The target was a SixA phosphatase family protein from Ignavibacterium sp.

Target sequence: MRQLILVRHAKSSWDNPELNDFYRPLNKRGKRDAPFMANLLAEKNVIPELILASPAVRTKLTAIEFARKFGIAESEIIWNDKLYLASSAKLLKFIVDVDQKFKSIMLVGHNPGLTDLQNFLCNEEIDNIPTCGIVCMRTQKDWKSITAKDFELDFFEYPKKYFKKS

Starting nanobody, numbered sequentially along the chain: QVQLQESGGGLVQAGGSLRLSCAASGSVSGIESVTWYRQAPGKQREWVATMYVNGEIEYASSVEGRFTLSRDNAKNTVYLQMNSLKPEDTAVYYCNLWIRDERYWGQGTQVTVSS

Predicted starting complex, target first:
């Protein structure tokens, strides 16, 4: 059994319009949501063996909050520039090349690639993975053998389920 | 607040061409990506092509070499040029935008390819 956890970065700030997109940080809501959603996964006993993340500031800050809650050192997170704004096809190439020893991996990234990847791999479709949204899916196939509709949806969690009035 | 208007759909014979437009109006600062999807009756929505904020463009393998994305920044409009159309390209085509971490959909435009 293999577990794939997709996490879209937490809500980012648009306060500085001159800042390059790569460097946009989390806003106040994102800073609230990231540790909250990380704790939610820890309470579900859903802890990845490997974290792959885009190095953009908003995805980096999100991945660090998840790693901290899991007891994973920041130095153990795998950063790769090619994950920045990656399409679902590029994301899939990374996933199929994951070392087979890992049974559970987390990918912290961006839309549309994350939402499109989930809808390609999973037997259920999601219209939008919101910021700090988490999609957890399972398959009986090896990473190198995965293709369309090979995953079953385990759960889909996001901040608005828990903060509807804020 | 943000509205998308697709246009350029219609009926065309196999081998023909169409040019779809997706025009955005309203508060359109902070566009992260523009994506075209298509959906044929009774089928799942299929990704067609994406233009990213960094200028990169990707195409689905089923349309690569036949379809071309381009943009006109002055008009806030993205175009999908569709050449060498096949009956299997028949679908409703949807423009989709991510702006400031939110997703916006157009209403769709019908493309029908007949022989």

All structures and binding effects here were computed rather than measured, and could be mistaken.

R100P, in the binder's CDR3, was predicted to improve binding. The arginine had rested against the target's W14, whereas the proline made backbone hydrogen bonds with the target's R8 and T131. The salt bridge to R8 also passed from the binder's D101 to its E32. Proline restricts backbone motion, so it may have held the loop in a shape suited to these bonds. This variant became the reference.

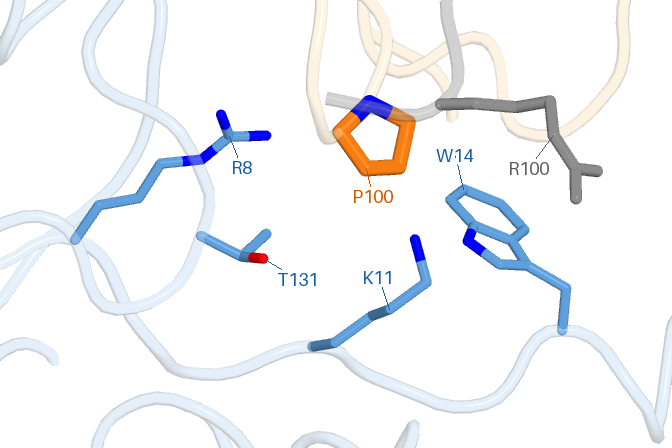
R100P near target R8, K11, W14 and T131, with the old binder laid onto the new pose; close-ups show old side chains in gray, new ones in orange and target residues in blue. Only one of the repeated predictions is pictured each time, with dashes for its possible hydrogen bonds; the discussion ignores those that don't recur across predictions.

The variant combining S33I, T35P, V53F and P100M showed a computed loss in affinity. I33 and F53 found hydrophobic contact around the target's L85, and P35 still only grazed target P112. However, M100 traded proline's backbone bonds for contact with target W14, the pose shifted, and binder E32 lost its salt bridge. The added hydrophobic contact apparently could not compensate, and the reference stood.

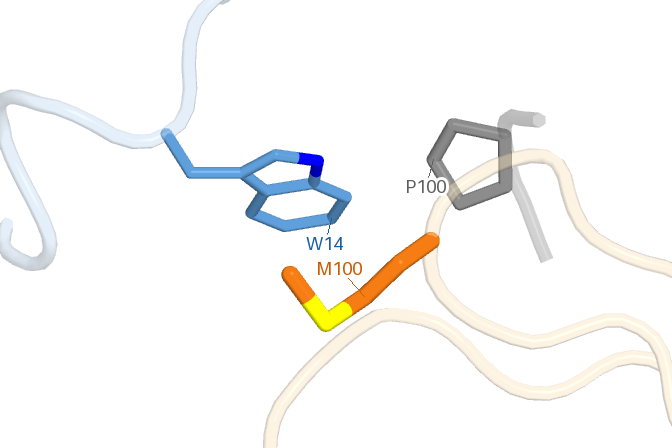
P100M beside target W14, with the old binder laid onto the new pose.

Modelling placed Y52F with V53R, both in CDR2, below the reference. Phenylalanine still lay against the target's L85 and P112, but had no hydroxyl to bond with the L85 backbone. R53 kept contact with target W14 but left D21, and the binder's E58 lost its hydrogen bond to target S87. The missing polar contacts may explain the decline.

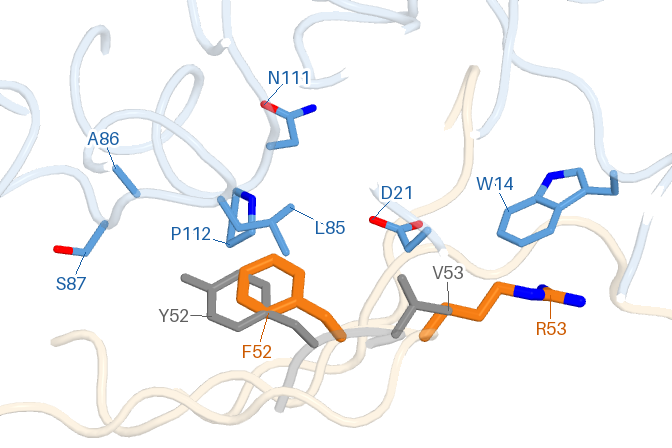
Y52F and V53R among target W14, D21, L85, S87 and P112.

The binder was changed by E32T and E58F, and a large impairment was predicted. The variant could not be placed reliably on the target. The two glutamates had formed salt bridges with the target's R8 and K90, respectively, and E58 had also bonded to S87. Neutral replacements could not supply that charge pairing, a plausible cause of the loss.

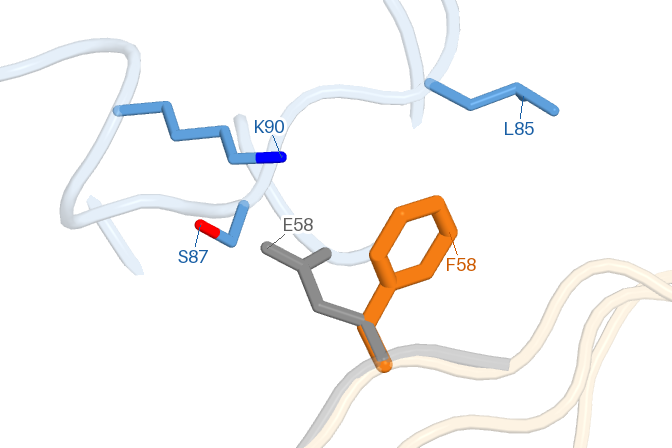
E58F near target L85, S87 and K90, with the variant laid onto the earlier pose.

G30N with Y52F was predicted to strengthen binding. In CDR1, asparagine leaned on the target's W14, which glycine had scarcely reached. F52 again gave up the hydrogen bond to target L85 while staying against it, but this time binder E58 gained a bond to the target's S87 backbone. The tyrosine hydroxyl therefore seemed dispensable in this setting. Both substitutions entered the reference.

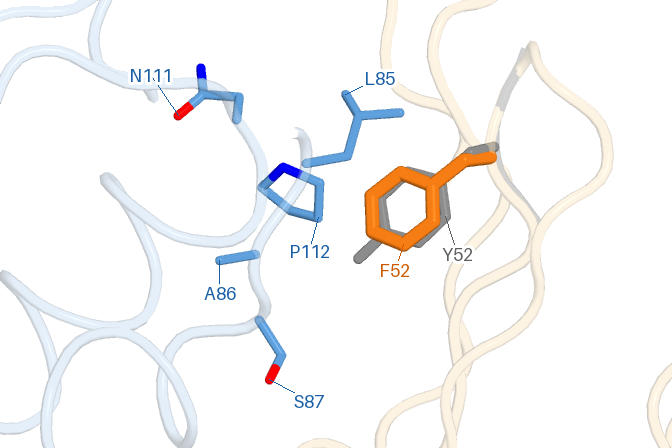
Y52F beside target L85, S87, N111 and P112.

The variant carrying E32D, S33H, V53T and W98D suffered a large predicted loss in affinity. The binder's W98 had covered the target's N111, P112 and T115, and E32 had paired with R8. In a different pose, both new aspartates sat near the target's like-charged D21. H33 met target W14 and D21, which T53 had left. Losing the broad aromatic ring and crowding negative charges together probably both hurt.

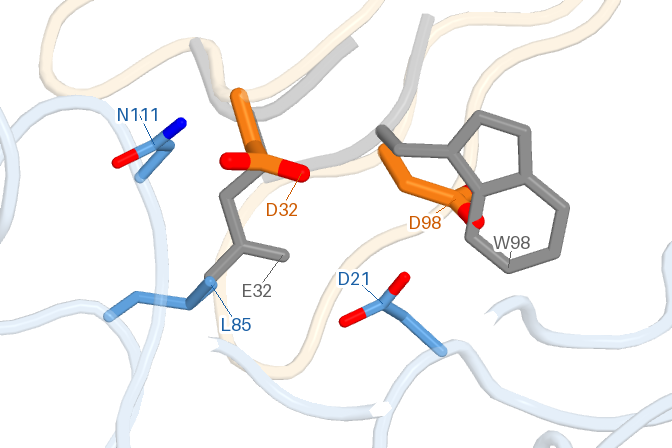
W98D and E32D near target D21, L85 and N111, with the old binder laid onto the new pose.

V53R, N54G, E56S and I99R together were modelled above the reference. R53 touched the target's W14, while positions 54, 56 and 99 had little contact before or after. The gains lay elsewhere: binder W98 reached target N128, and P100 met K11 and recovered a backbone bond with T131, although binder N30 and E32 left W14. The substitutions may have helped CDR3 settle, but none could be credited alone. All four were carried forward.

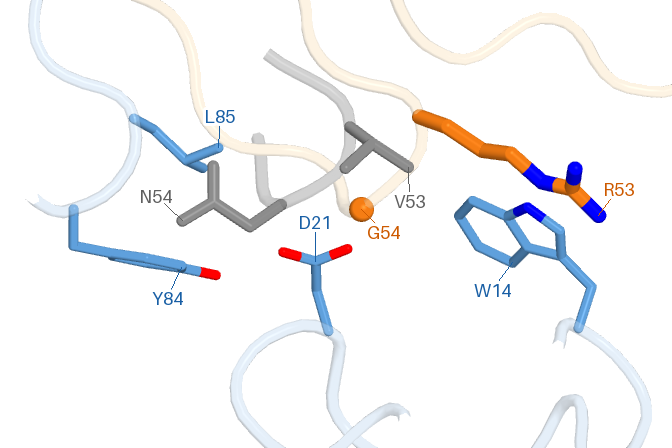
V53R and N54G near target W14, D21, Y84 and L85.

The binder was changed back at one position by P100R, and the computed result was a large impairment. Arginine returned to the target's W14, giving up the K11 contact and the backbone bonds with R8 and T131. The pose shifted and binder E32 lost its salt bridge, much as in the methionine variant. This single reversal strengthened the inference that proline organized the loop.

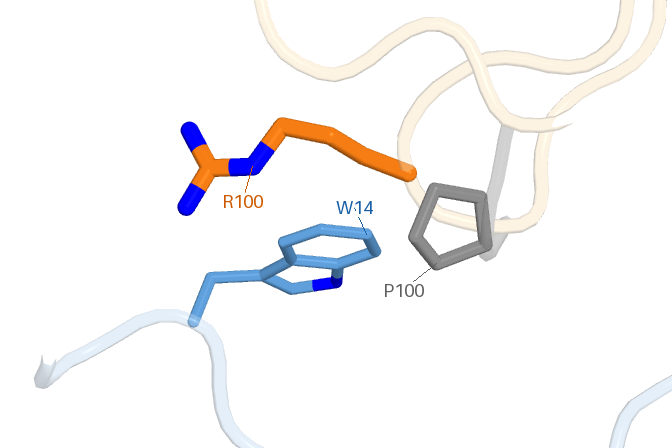
P100R beside target W14, with the old binder laid onto the new pose.

S33G was predicted to have essentially no effect on binding. Serine had only brushed the target's P112, and glycine made no lasting contact, so there was apparently little to lose. The reference kept its serine.

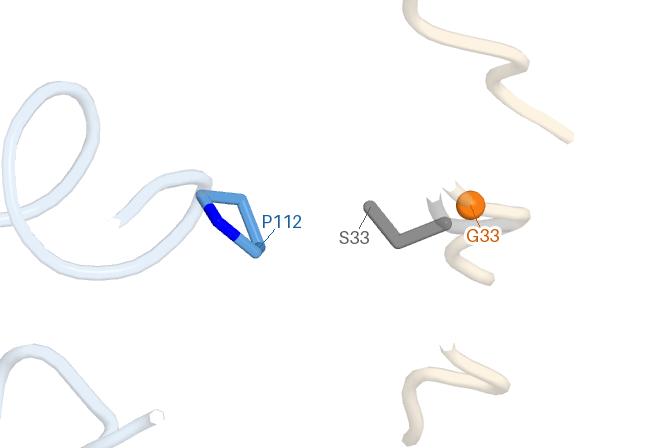
S33G beside target P112.

The variant with W98V and D101Y showed a large loss in computed affinity. Of the target residues that tryptophan had covered, the much smaller valine retained only N128. Y101 lay against target P130, Y158 and K160, but lacked aspartate's salt bridge to K160 and its backbone bond to N128. The new aromatic contact seemed a poor exchange for these losses.

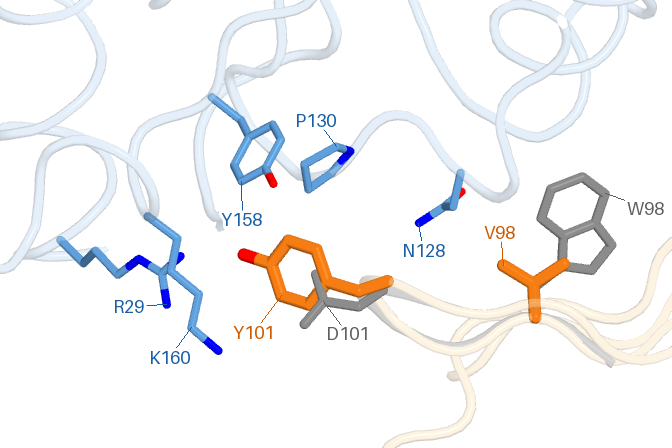
D101Y and W98V near target R29, N128, P130, Y158 and K160, with the old binder laid onto the new pose.

Modelling put T35W with E58V far below the reference, and no dependable binding position emerged. Threonine had sat against the target's P112, where tryptophan may have been too bulky. Valine also removed the charge that had paired with target K90, so either substitution could have been responsible.

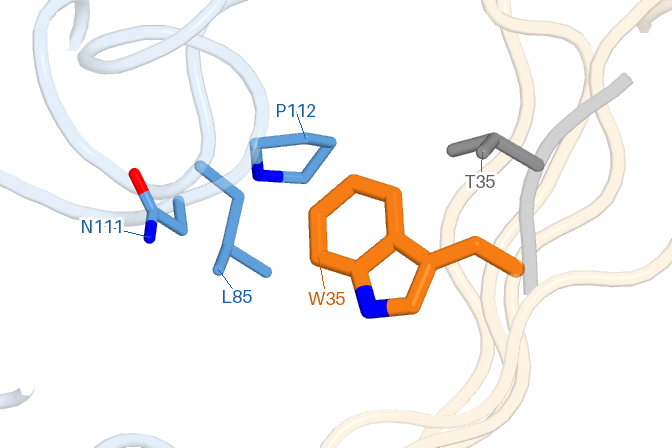
T35W near target L85, N111 and P112.

The binder was changed by S33R, and severe impairment was predicted, with its placement left uncertain. Serine's faint contact with the target's P112 could not explain so large an effect. Since glycine had been tolerated, the likelier problem was fitting a long, charged side chain there.

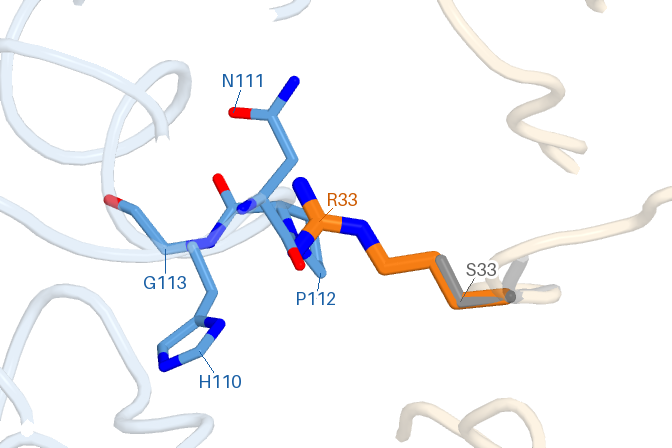
S33R near target H110, N111, P112 and G113, with the variant laid onto the earlier pose.

P100L with D101T was predicted to weaken binding greatly, and gave no trustworthy model of the complex. In the reference, these neighbors had made backbone bonds with the target's R8, T131 and N128, plus a salt bridge to K160. The pair removed both a rigid ring and a negative charge, probably unsettling CDR3.

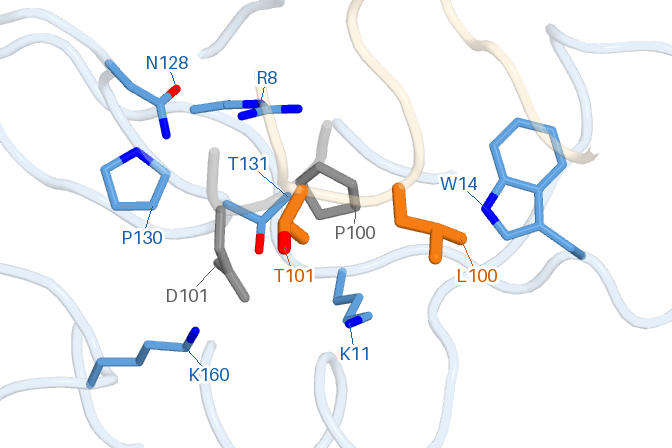
D101T and P100L near target R8, K11, N128, T131 and K160.

The variant bearing T35V and W98Y had a large predicted drop in affinity. V35 preserved threonine's contact with the target's P112. Y98 still covered target N111 and P112, but no longer reached T115 or N128. This suggested that tryptophan's larger double ring mattered, although the loss of threonine's hydroxyl may have contributed.

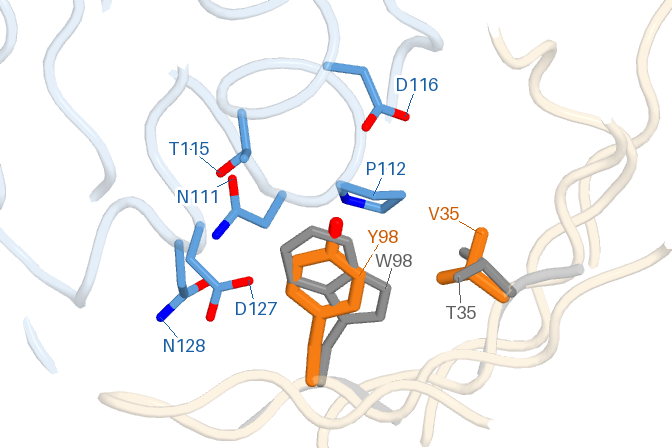
W98Y and T35V near target N111, P112, T115 and N128.

E32Q, R53Y, D101L and R103Y together were modelled far below the reference, without a reliable placement. Binder E32 and D101 had paired with the target's R8 and K160, R53 had touched W14, and R103 had lain along D127 and N128. With all these charges removed at once, the cost could not be divided among them.

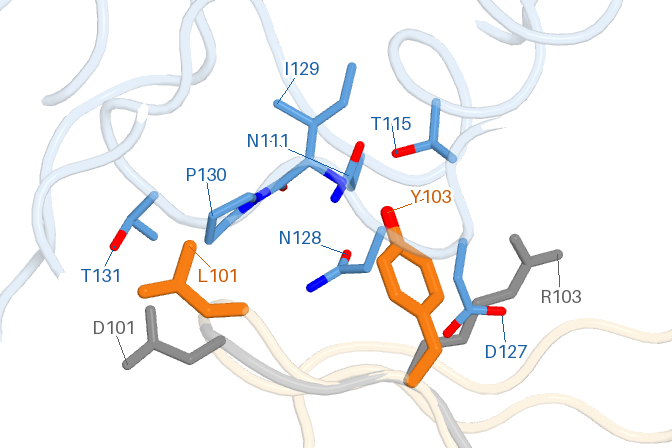
R103Y and D101L near target D127, N128, P130 and T131, with the variant laid onto the earlier pose.

The binder was changed by R103H alone, and a large impairment was again computed, with no clear binding position. Arginine had hydrogen-bonded to the backbone of target D127 and rested against D127 and N128. Histidine, shorter and mostly uncharged, probably could not reproduce that reach toward an acidic loop.

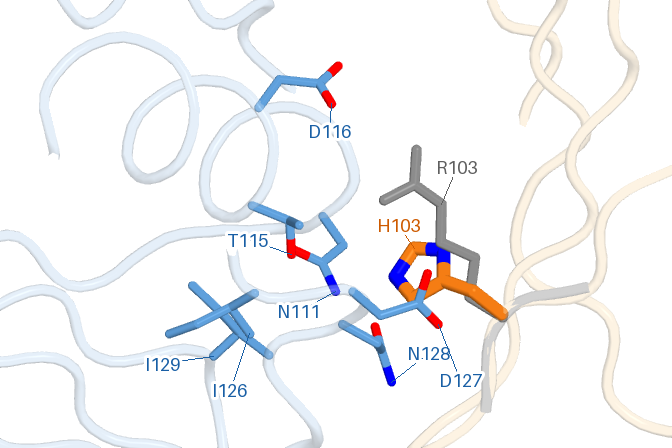
R103H near target D116, I126, D127 and N128, with the variant laid onto the earlier pose.

E32D with R99G was predicted to improve binding greatly. The shorter aspartate kept the salt bridge to the target's R8. Binder R99 had hardly touched R8, whereas G99 bonded to it through the backbone, taking over that role from P100. Glycine's flexibility, or the removal of a positive charge near R8, may have helped, but the two substitutions were not separated. Both entered the reference.

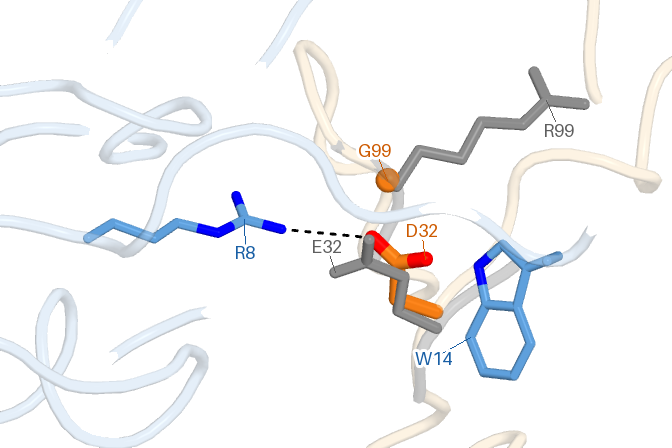
E32D and R99G near target R8 and W14.

That variant was the best overall, with predicted binding far better than the starting nanobody's and a confidently modelled interface. Relative to the start, it carried G30N, E32D, Y52F, V53R, N54G, E56S, I99G and R100P.

Final sequence: QVQLQESGGGLVQAGGSLRLSCAASGSVSNIDSVTWYRQAPGKQREWVATMFRGGSIEYASSVEGRFTLSRDNAKNTVYLQMNSLKPEDTAVYYCNLWGPDERYWGQGTQVTVSS

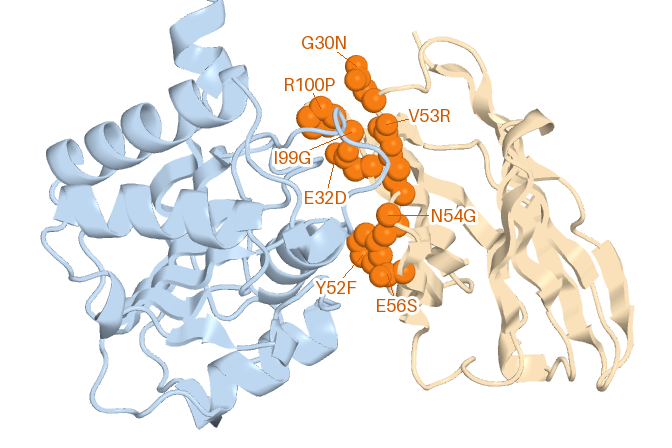
The final complex, with the target in pale blue, the binder in pale orange and side chains that differ from the start as orange spheres.

For this target, the predictions favored a precisely shaped CDR3. Proline at binder position 100 sat against target K11 and bonded to the T131 backbone, with glycine at 99 offering its backbone to R8. On either side, the models favored tryptophan at 98 across target N111, P112, T115 and N128, and arginine at 103 along D127. Acidic binder residues met the target's positive charges: D32 with R8, E58 with K90, and D101 with R29 and K160. Binder F52 supplied a ring against target L85 and P112, while framework Y37 and W105, never varied, bonded to target D116 and D127.

The predictions most directly disfavored replacing binder P100 or R103, or putting arginine at 33, where a small residue sufficed. Combined substitutions also argued against shrinking W98, adding bulk at 35, neutralizing the paired acids, or bringing negative charge near the target's D21.